The target is a DUF4783 domain-containing protein from Chitinophagaceae.

Target sequence: MKIRHIILPLALIFTLASFRYTYTIDEVVSAIKVGDASRMSKYFDNMVDITLKDRSYSYSRSQAEMILRDFFSNSGVKNFKVVHRGNSNESEYCVGSLATGSGEYRTTIFMRVRGDKKFLQELRFETSGN

Starting minibinder: DLAKIFAAAIKAVDKIMESVDDEDIDKLLKMAEKLYHILYDALEALEENGGDSDEVDELFMLFIKLFRLMRKLRRRRRRRRQ

The two are predicted to dock like this:
């Protein structure tokens, strides 16, 4: 019986499938880097929680796009640095830093996986170190 | 051990949430936000210094736990405001 010859390839397949399945958040990160709220809106859930500095609200898809477009435009997005990203159960998280003309925002992106799709549920942009 | 300190702090926030009234939600949320930034600094430092993958994973899981607690607090604050 050669069960170990089957187990090792199966473990690799699960690992690769997990990487493919879980990294839709990289598309969201790519959009944030250039301040493209329209590209981000492709991944919005029905309601998206957005925290901007000291304010936190729940928005519909279209409202969330408008709020982010306004924020990105007014702050002057320059770049986004990923600190760490990973998975927890059926969720995908990214922690990073948004560099803007008005300063740095410590950013958390939360996406929930449902079936074969990923939905952006929360974005947090908080001033760093204050 | 730094992770044990963070885990204890997050557990304290969770316990306080059980008895906190609407007036004190803002205070608890401010304390949680300070912890968020301290955890962010620790996670960033480990990533920049090539920290042990197990240590990074442990801090990241603690960050996620805190993030979820803060979501609960922010949602409860929203209901208070109506």
């Amino acid at each position: 019986m050669k069960i170990r010859h089957i187990i090792l390839p199966l473990a690799l397949i699960f690992t690769l499938a997990s990487f493919r399945y879980t990294y839709t958040i990289d598309e969201v990160v790519s959009a944030i880097k250039v301040g493209d709220a329209s590209r981000m809106s492709k991944y919005f859930d029905n309601m998206v929680d957005i925290t901007l500095k000291d304010r936190s609200y729940s928005y519909s898809r279209s409202q969330a796009e408008m709020i982010l477009r306004d924020f990105f435009s007014n702050s002057g997005v320059k770049n986004f640095k990923v600190v760490h990203r990973g998975n927890s159960n059926e969720s995908e998280y990214c922690v990073g830093s948004l560099a803007t003309g008005s300063g740095e925002y410590r950013t958390t992106i939360f996406m929930r996986v449902r079936g074969d799709k990923k939905f952006l549920q929360e974005l947090r942009f908080e001033t760093s170190g204050n | 051990d730094l992770a044990k300190i963070f885990a204890a702090a997050i557990k304290a926030v969770d316990k306080i949430m059980e008895s906190v009234d609407d007036e004190d939600i803002d205070k608890l949320l401010k304390m949680a936000e300070k912890l968020y930034h301290i955890l962010y600094d620790a996670l960033e430092a480990l990533e920049e210094n090539g920290g042990d993958s197990d240590e990074v994973d442990e801090l990241f899981m603690l960050f996620i736990k805190l993030f979820r607690l803060m979501r609960k607090l922010r949602r409860r604050r929203r209901r208070r405001r109506q």

Nothing here is measured: all structures and effects on binding are computed predictions.

With the starting binder as the template, what does F63H+R77E do?

Prediction: The pair is expected to hurt, and the template stays. In helix 3, H63 touches target V95 as F63 does, while position 77 has no lasting target contact either way. Binder H37 loses a hydrogen bond to target R106. Polar histidine may suit valine poorly, but neither change is isolated.

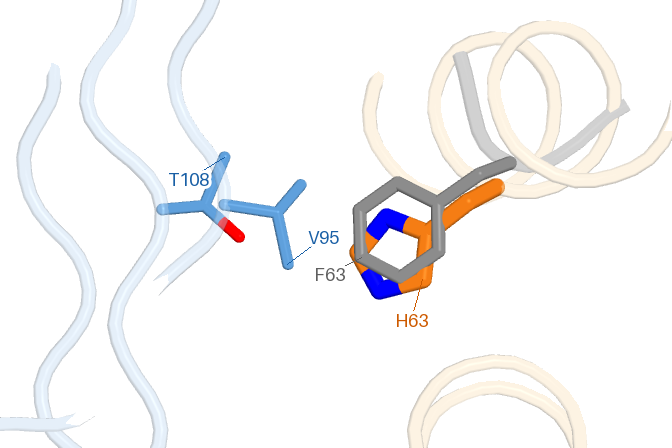
F63H beside target V95 and T108, with the old side chain gray, the new one orange and target residues blue. The close-ups each come from a single predicted structure, whose polar contacts are dashed; the text goes by what most predictions agree on, which may be fewer bonds.

How does I38K, in helix 2, fare?

Prediction: Predicted affinity increases greatly, and this candidate becomes the template. Neither isoleucine nor lysine holds a steady contact with the target, so the contacts at this position do not explain the gain.

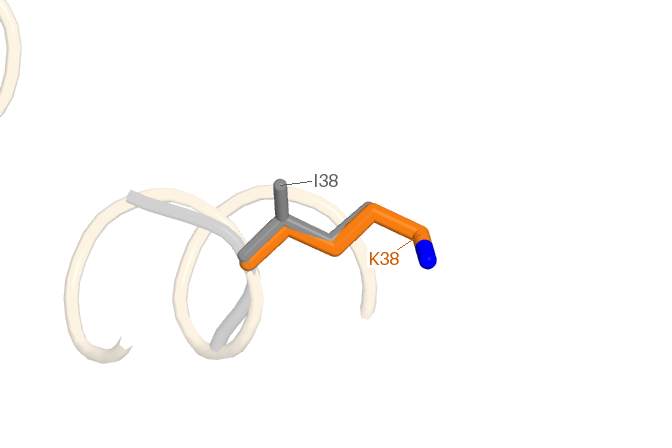
I38K, with no target residue near enough to draw.

What follows from L43I, also in helix 2?

Prediction: Predicted affinity is essentially unchanged, and the template keeps L43. Leucine rests against target V83 and H84, which isoleucine only grazes, and binder R75 loses a salt bridge to target D49. These differences appear to cost little.

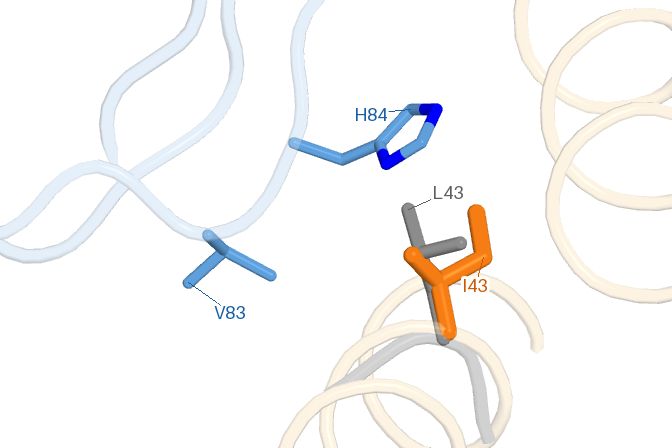
L43I beside target V83 and H84.

What is the effect of Y40W+F60V?

Prediction: This candidate is far inferior by the score and is dropped. In the template, Y40 of helix 2 lies against target V83, V95, G96 and R106 and hydrogen-bonds to the G96 backbone. F60 of helix 3 covers target H84, R85, G86, Y93 and V95. The candidate cannot be placed reliably on the target, so its contacts are unknown, as is each change's share of the loss.

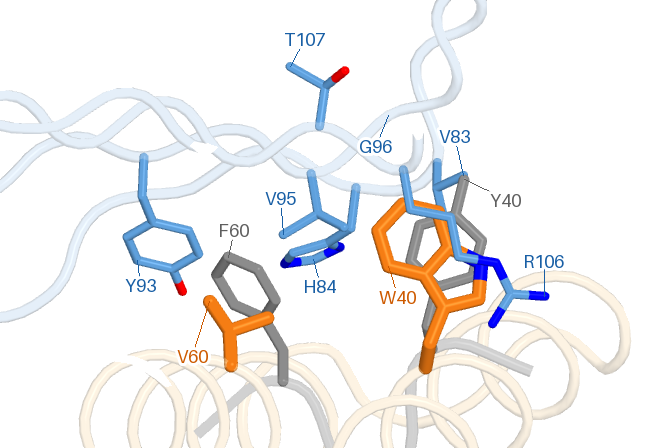
Y40W+F60V with target V83, H84, Y93, V95, G96 and R106.

How does F60Y compare with the template?

Prediction: It is predicted to destabilize the complex strongly, so F60 stays. Tyrosine retains target H84, Y93 and V95 but loses R85 and G86. Binder H37 also loses its hydrogen bonds to target R106, although binder Y36 gains others to target R124 and E126. The added hydroxyl may fit poorly where the ring lies against the strand.

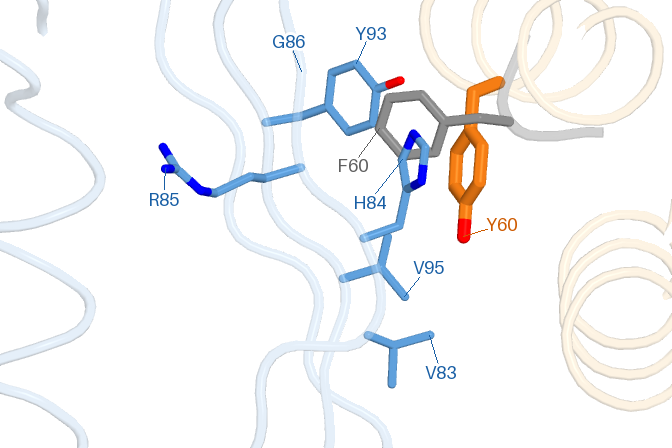
F60Y with target H84, R85, G86, Y93 and V95.

What happens with M61K+F67L, both in helix 3?

Prediction: Predicted affinity decreases, and the template stands. F67 spans target Y93, T108, F110, E122 and R124, whereas leucine reaches only T108 and R124. M61 brushes target S88, and K61 has no steady partner. Lost aromatic coverage is a plausible cause, though this candidate does not separate the changes.

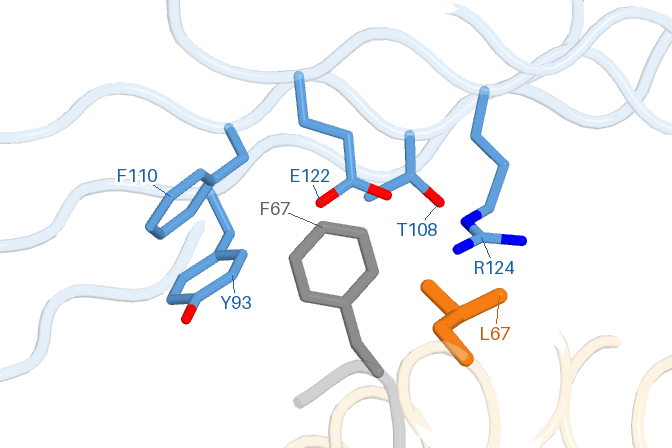
F67L with target Y93, T108, F110, E122 and R124.

What does Y36W+M61K do?

Prediction: The pair is predicted to stabilize the complex, and both changes join I38K in the template. In helix 2, Y36's hydrogen bond to target T108 gives way to W36 lying against target R106. Position 61 again loses its faint contact with target S88. A broad indole ring can pair well with arginine, which may explain the gain, but K61 could also contribute.

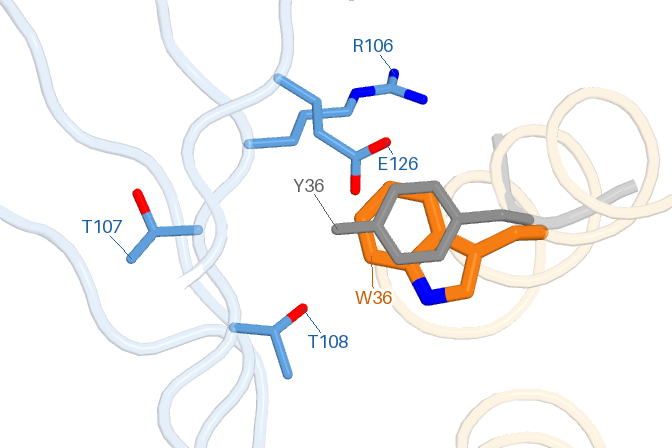
Y36W with target R106, T107, T108 and E126.

How does I64G, in helix 3, fare?

Prediction: It is expected to hurt badly, so I64 remains. Isoleucine presses against target Y93, which glycine scarcely reaches. The salt bridge from binder E48 to target K81 and the hydrogen bond from binder R68 to target S88 also disappear. Glycine probably sacrifices useful nonpolar packing and may loosen the helix.

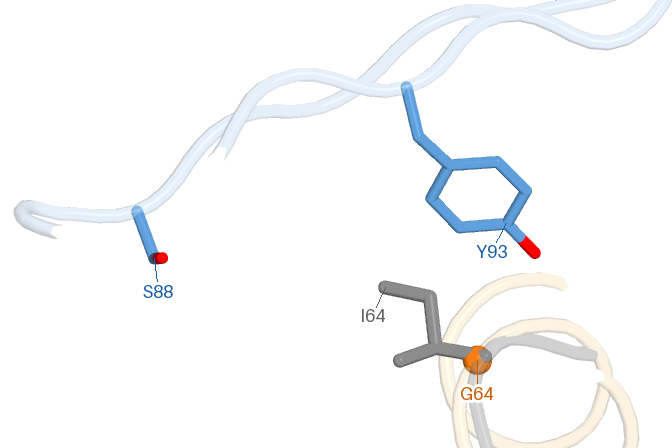
I64G beside target S88 and Y93.

What does F60V do on its own?

Prediction: Predicted affinity decreases sharply, and the change is discarded. Valine keeps target H84 and Y93 but misses R85 and G86, and binder F67 loses contact with target Y93. Since both valine and tyrosine give up the same stretch of strand, the site appears to favor phenylalanine's particular shape and nonpolar edge.

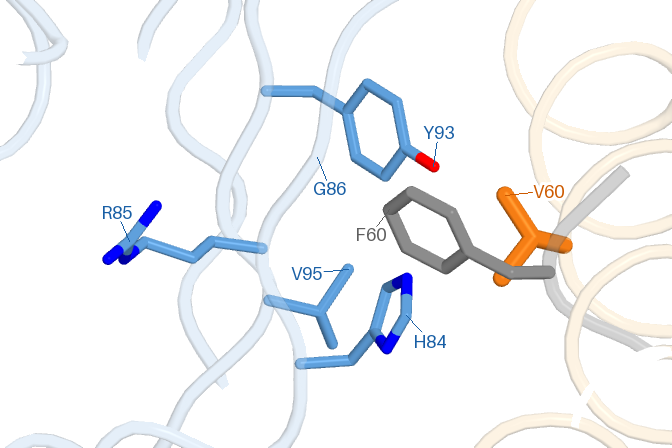
F60V with target H84, R85, G86, Y93 and V95.

How does Y40W+F60V fare on the template carrying W36 and K61?

Prediction: It is again far inferior by the score and is not kept. The binder shifts, leaving V60 touching only target H84. W40 still contacts target V83, V95, G96 and R106 but lacks the hydrogen bond to the G96 backbone. Binder E44 gains a salt bridge to target R106, while binder W36 loses that arginine. F60V is very costly alone, so the part played by Y40W is uncertain.

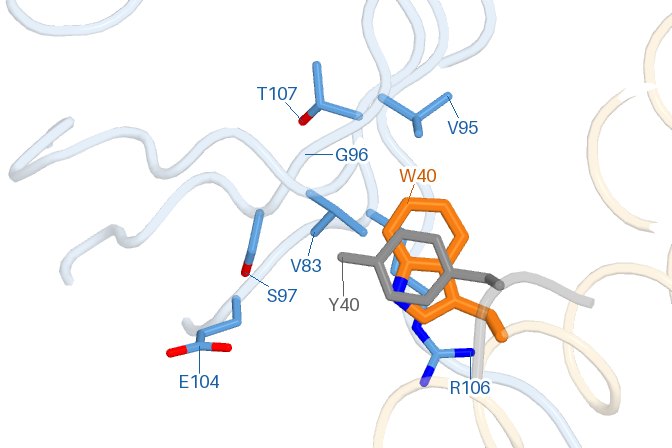
Y40W with target V83, V95, G96 and R106.

What is the effect of Y40W+R68I?

Prediction: The pair is predicted to destabilize the complex greatly, and the template holds. W40 gains target T107 but loses V83 and the G96 hydrogen bond. In helix 3, R68 hydrogen-bonds to target S88 and Y93, whereas isoleucine, with no polar side-chain group, merely skims Y93. Lost hydrogen bonding at either position could be responsible.

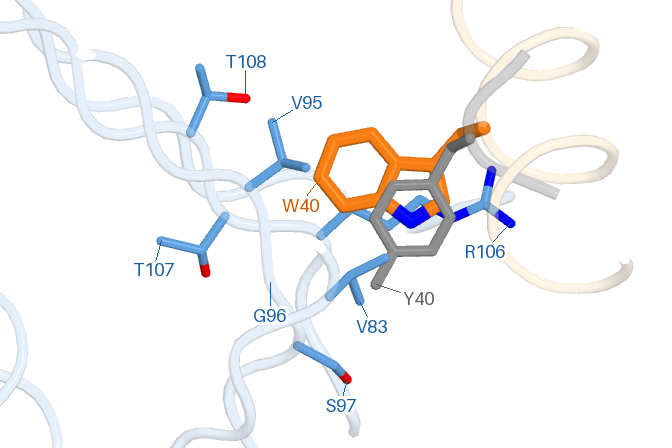
Y40W with target V83, V95, G96, R106 and T107.

What follows from H37D+F60V?

Prediction: These changes are expected to hurt severely and are left behind. In the template, H37 of helix 2 hydrogen-bonds to target R106 and the T127 backbone and touches S128, while F60 covers target H84 through G86 and Y93. No dependable arrangement emerges for the candidate, so there are no new contacts to compare. F60V may account for much of the loss.

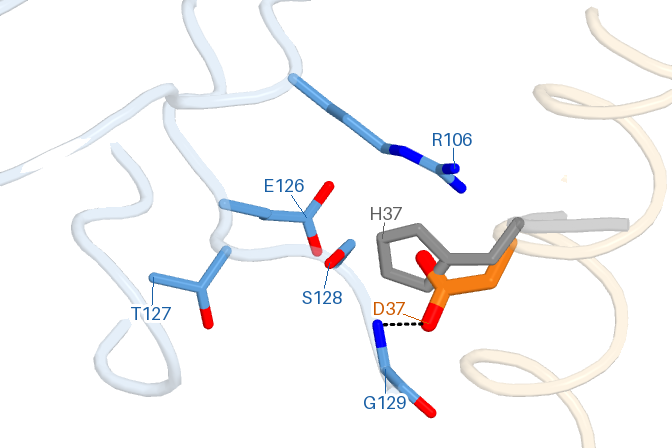
H37D with target R106, T127, S128 and G129.

What does H37D do by itself?

Prediction: Predicted affinity decreases, so H37 stays. Aspartate keeps the backbone hydrogen bond with target R106, forms a salt bridge to it and bonds to the backbone of target G129. However, it gives up target T127 and S128, and binder W36 moves from target R106 to T108. The new charge pair apparently does not repay the contacts that histidine supports.

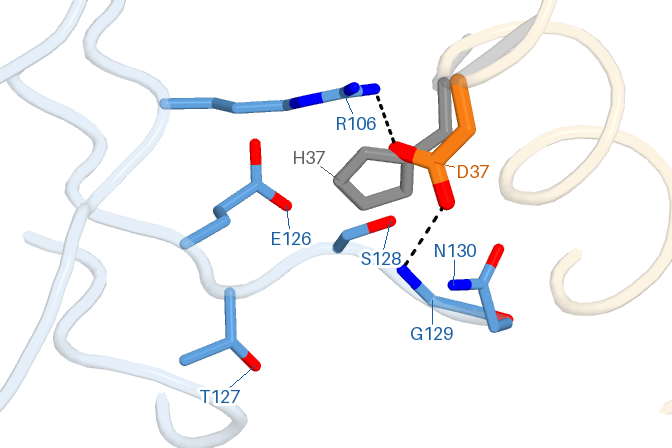
H37D with target R106 and the stretch from E126 to N130.

How does Y40R compare with the template?

Prediction: By the score it is far inferior, and Y40 is retained. Tyrosine fits against target V83, V95, G96 and R106 and bonds to the G96 backbone, but the arginine candidate has no trustworthy placement. A positive charge may be poorly suited to these valines and the neighboring arginine.

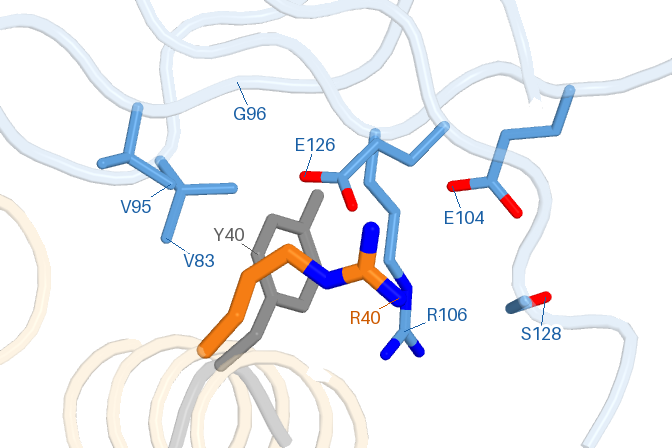
Y40R laid onto the template's pose, with target V83, V95, G96, E104 and R106.

What happens with F67L alone?

Prediction: Predicted affinity decreases steeply, and the template keeps F67. Leucine holds only target R124, losing Y93, T108, F110 and E122. Binder Y40 and L43 also lose target V83. This isolated change supports the inference that the broad patch needs more surface than leucine offers.

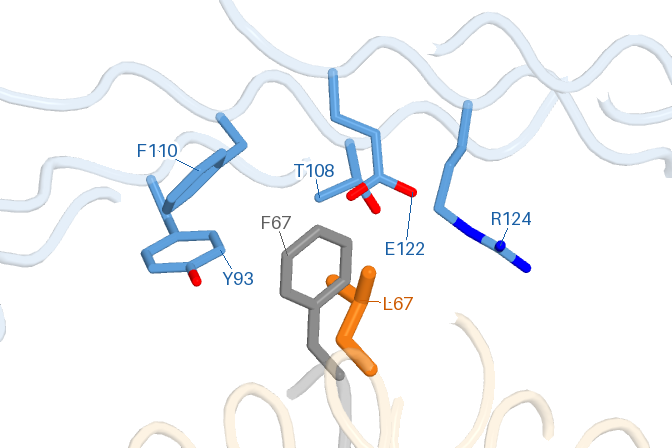
F67L beside target Y93, T108, F110, E122 and R124.

What is the effect of F63Y?

Prediction: It is expected to hurt, so F63 remains. Tyrosine keeps target V95 and adds a hydrogen bond to target T108, but binder Y40 and L43 lose target V83, and binder R68 loses its bond to target S88. The site may prefer a nonpolar ring, which would also fit the candidate containing F63H.

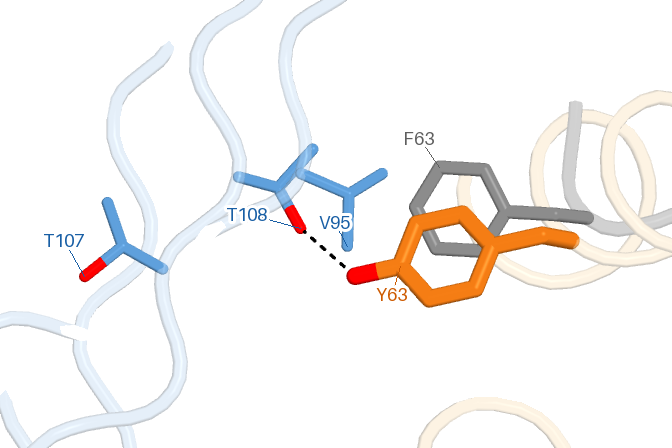
F63Y beside target V95, T107 and T108.

The best design overall carries Y36W+I38K+M61K. Its predicted affinity is far above that of the start, and its interface is modelled with confidence.

Final sequence: DLAKIFAAAIKAVDKIMESVDDEDIDKLLKMAEKLWHKLYDALEALEENGGDSDEVDELFKLFIKLFRLMRKLRRRRRRRRQ

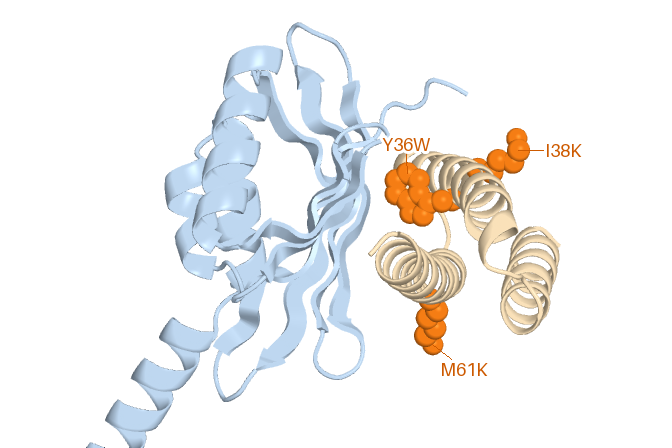
The whole final complex, with the target pale blue, the binder pale orange and the side chains changed by Y36W+I38K+M61K as orange spheres.

The predictions favor a binder whose helices 2 and 3 lay aromatic and other nonpolar side chains across the target's strands. Y40 suits the patch around target V95, G96 and R106, offering both a ring and a hydrogen bond to the backbone. F60 covers target H84 through G86, I64 meets target Y93, and F67 spans the patch from target Y93 to R124. F63 is preferred over target V95, and H37 beside target R106 and T127. W36 against target R106 is favored together with K61, while K38 brings a large predicted gain without steady target contact. Position 43 accepts leucine or isoleucine.

Around this core, the modelled complex pairs binder D41 and E48 with target R106 and K81, and binder R71, R74 and R78 with the acidic patch of target D49 and E122, though these binder positions are not varied. The predictions disfavor shrinking binder positions 60, 64 or 67, adding a hydroxyl at 60 or 63, and placing arginine at 40 or aspartate at 37, even where the change gains a hydrogen bond or salt bridge.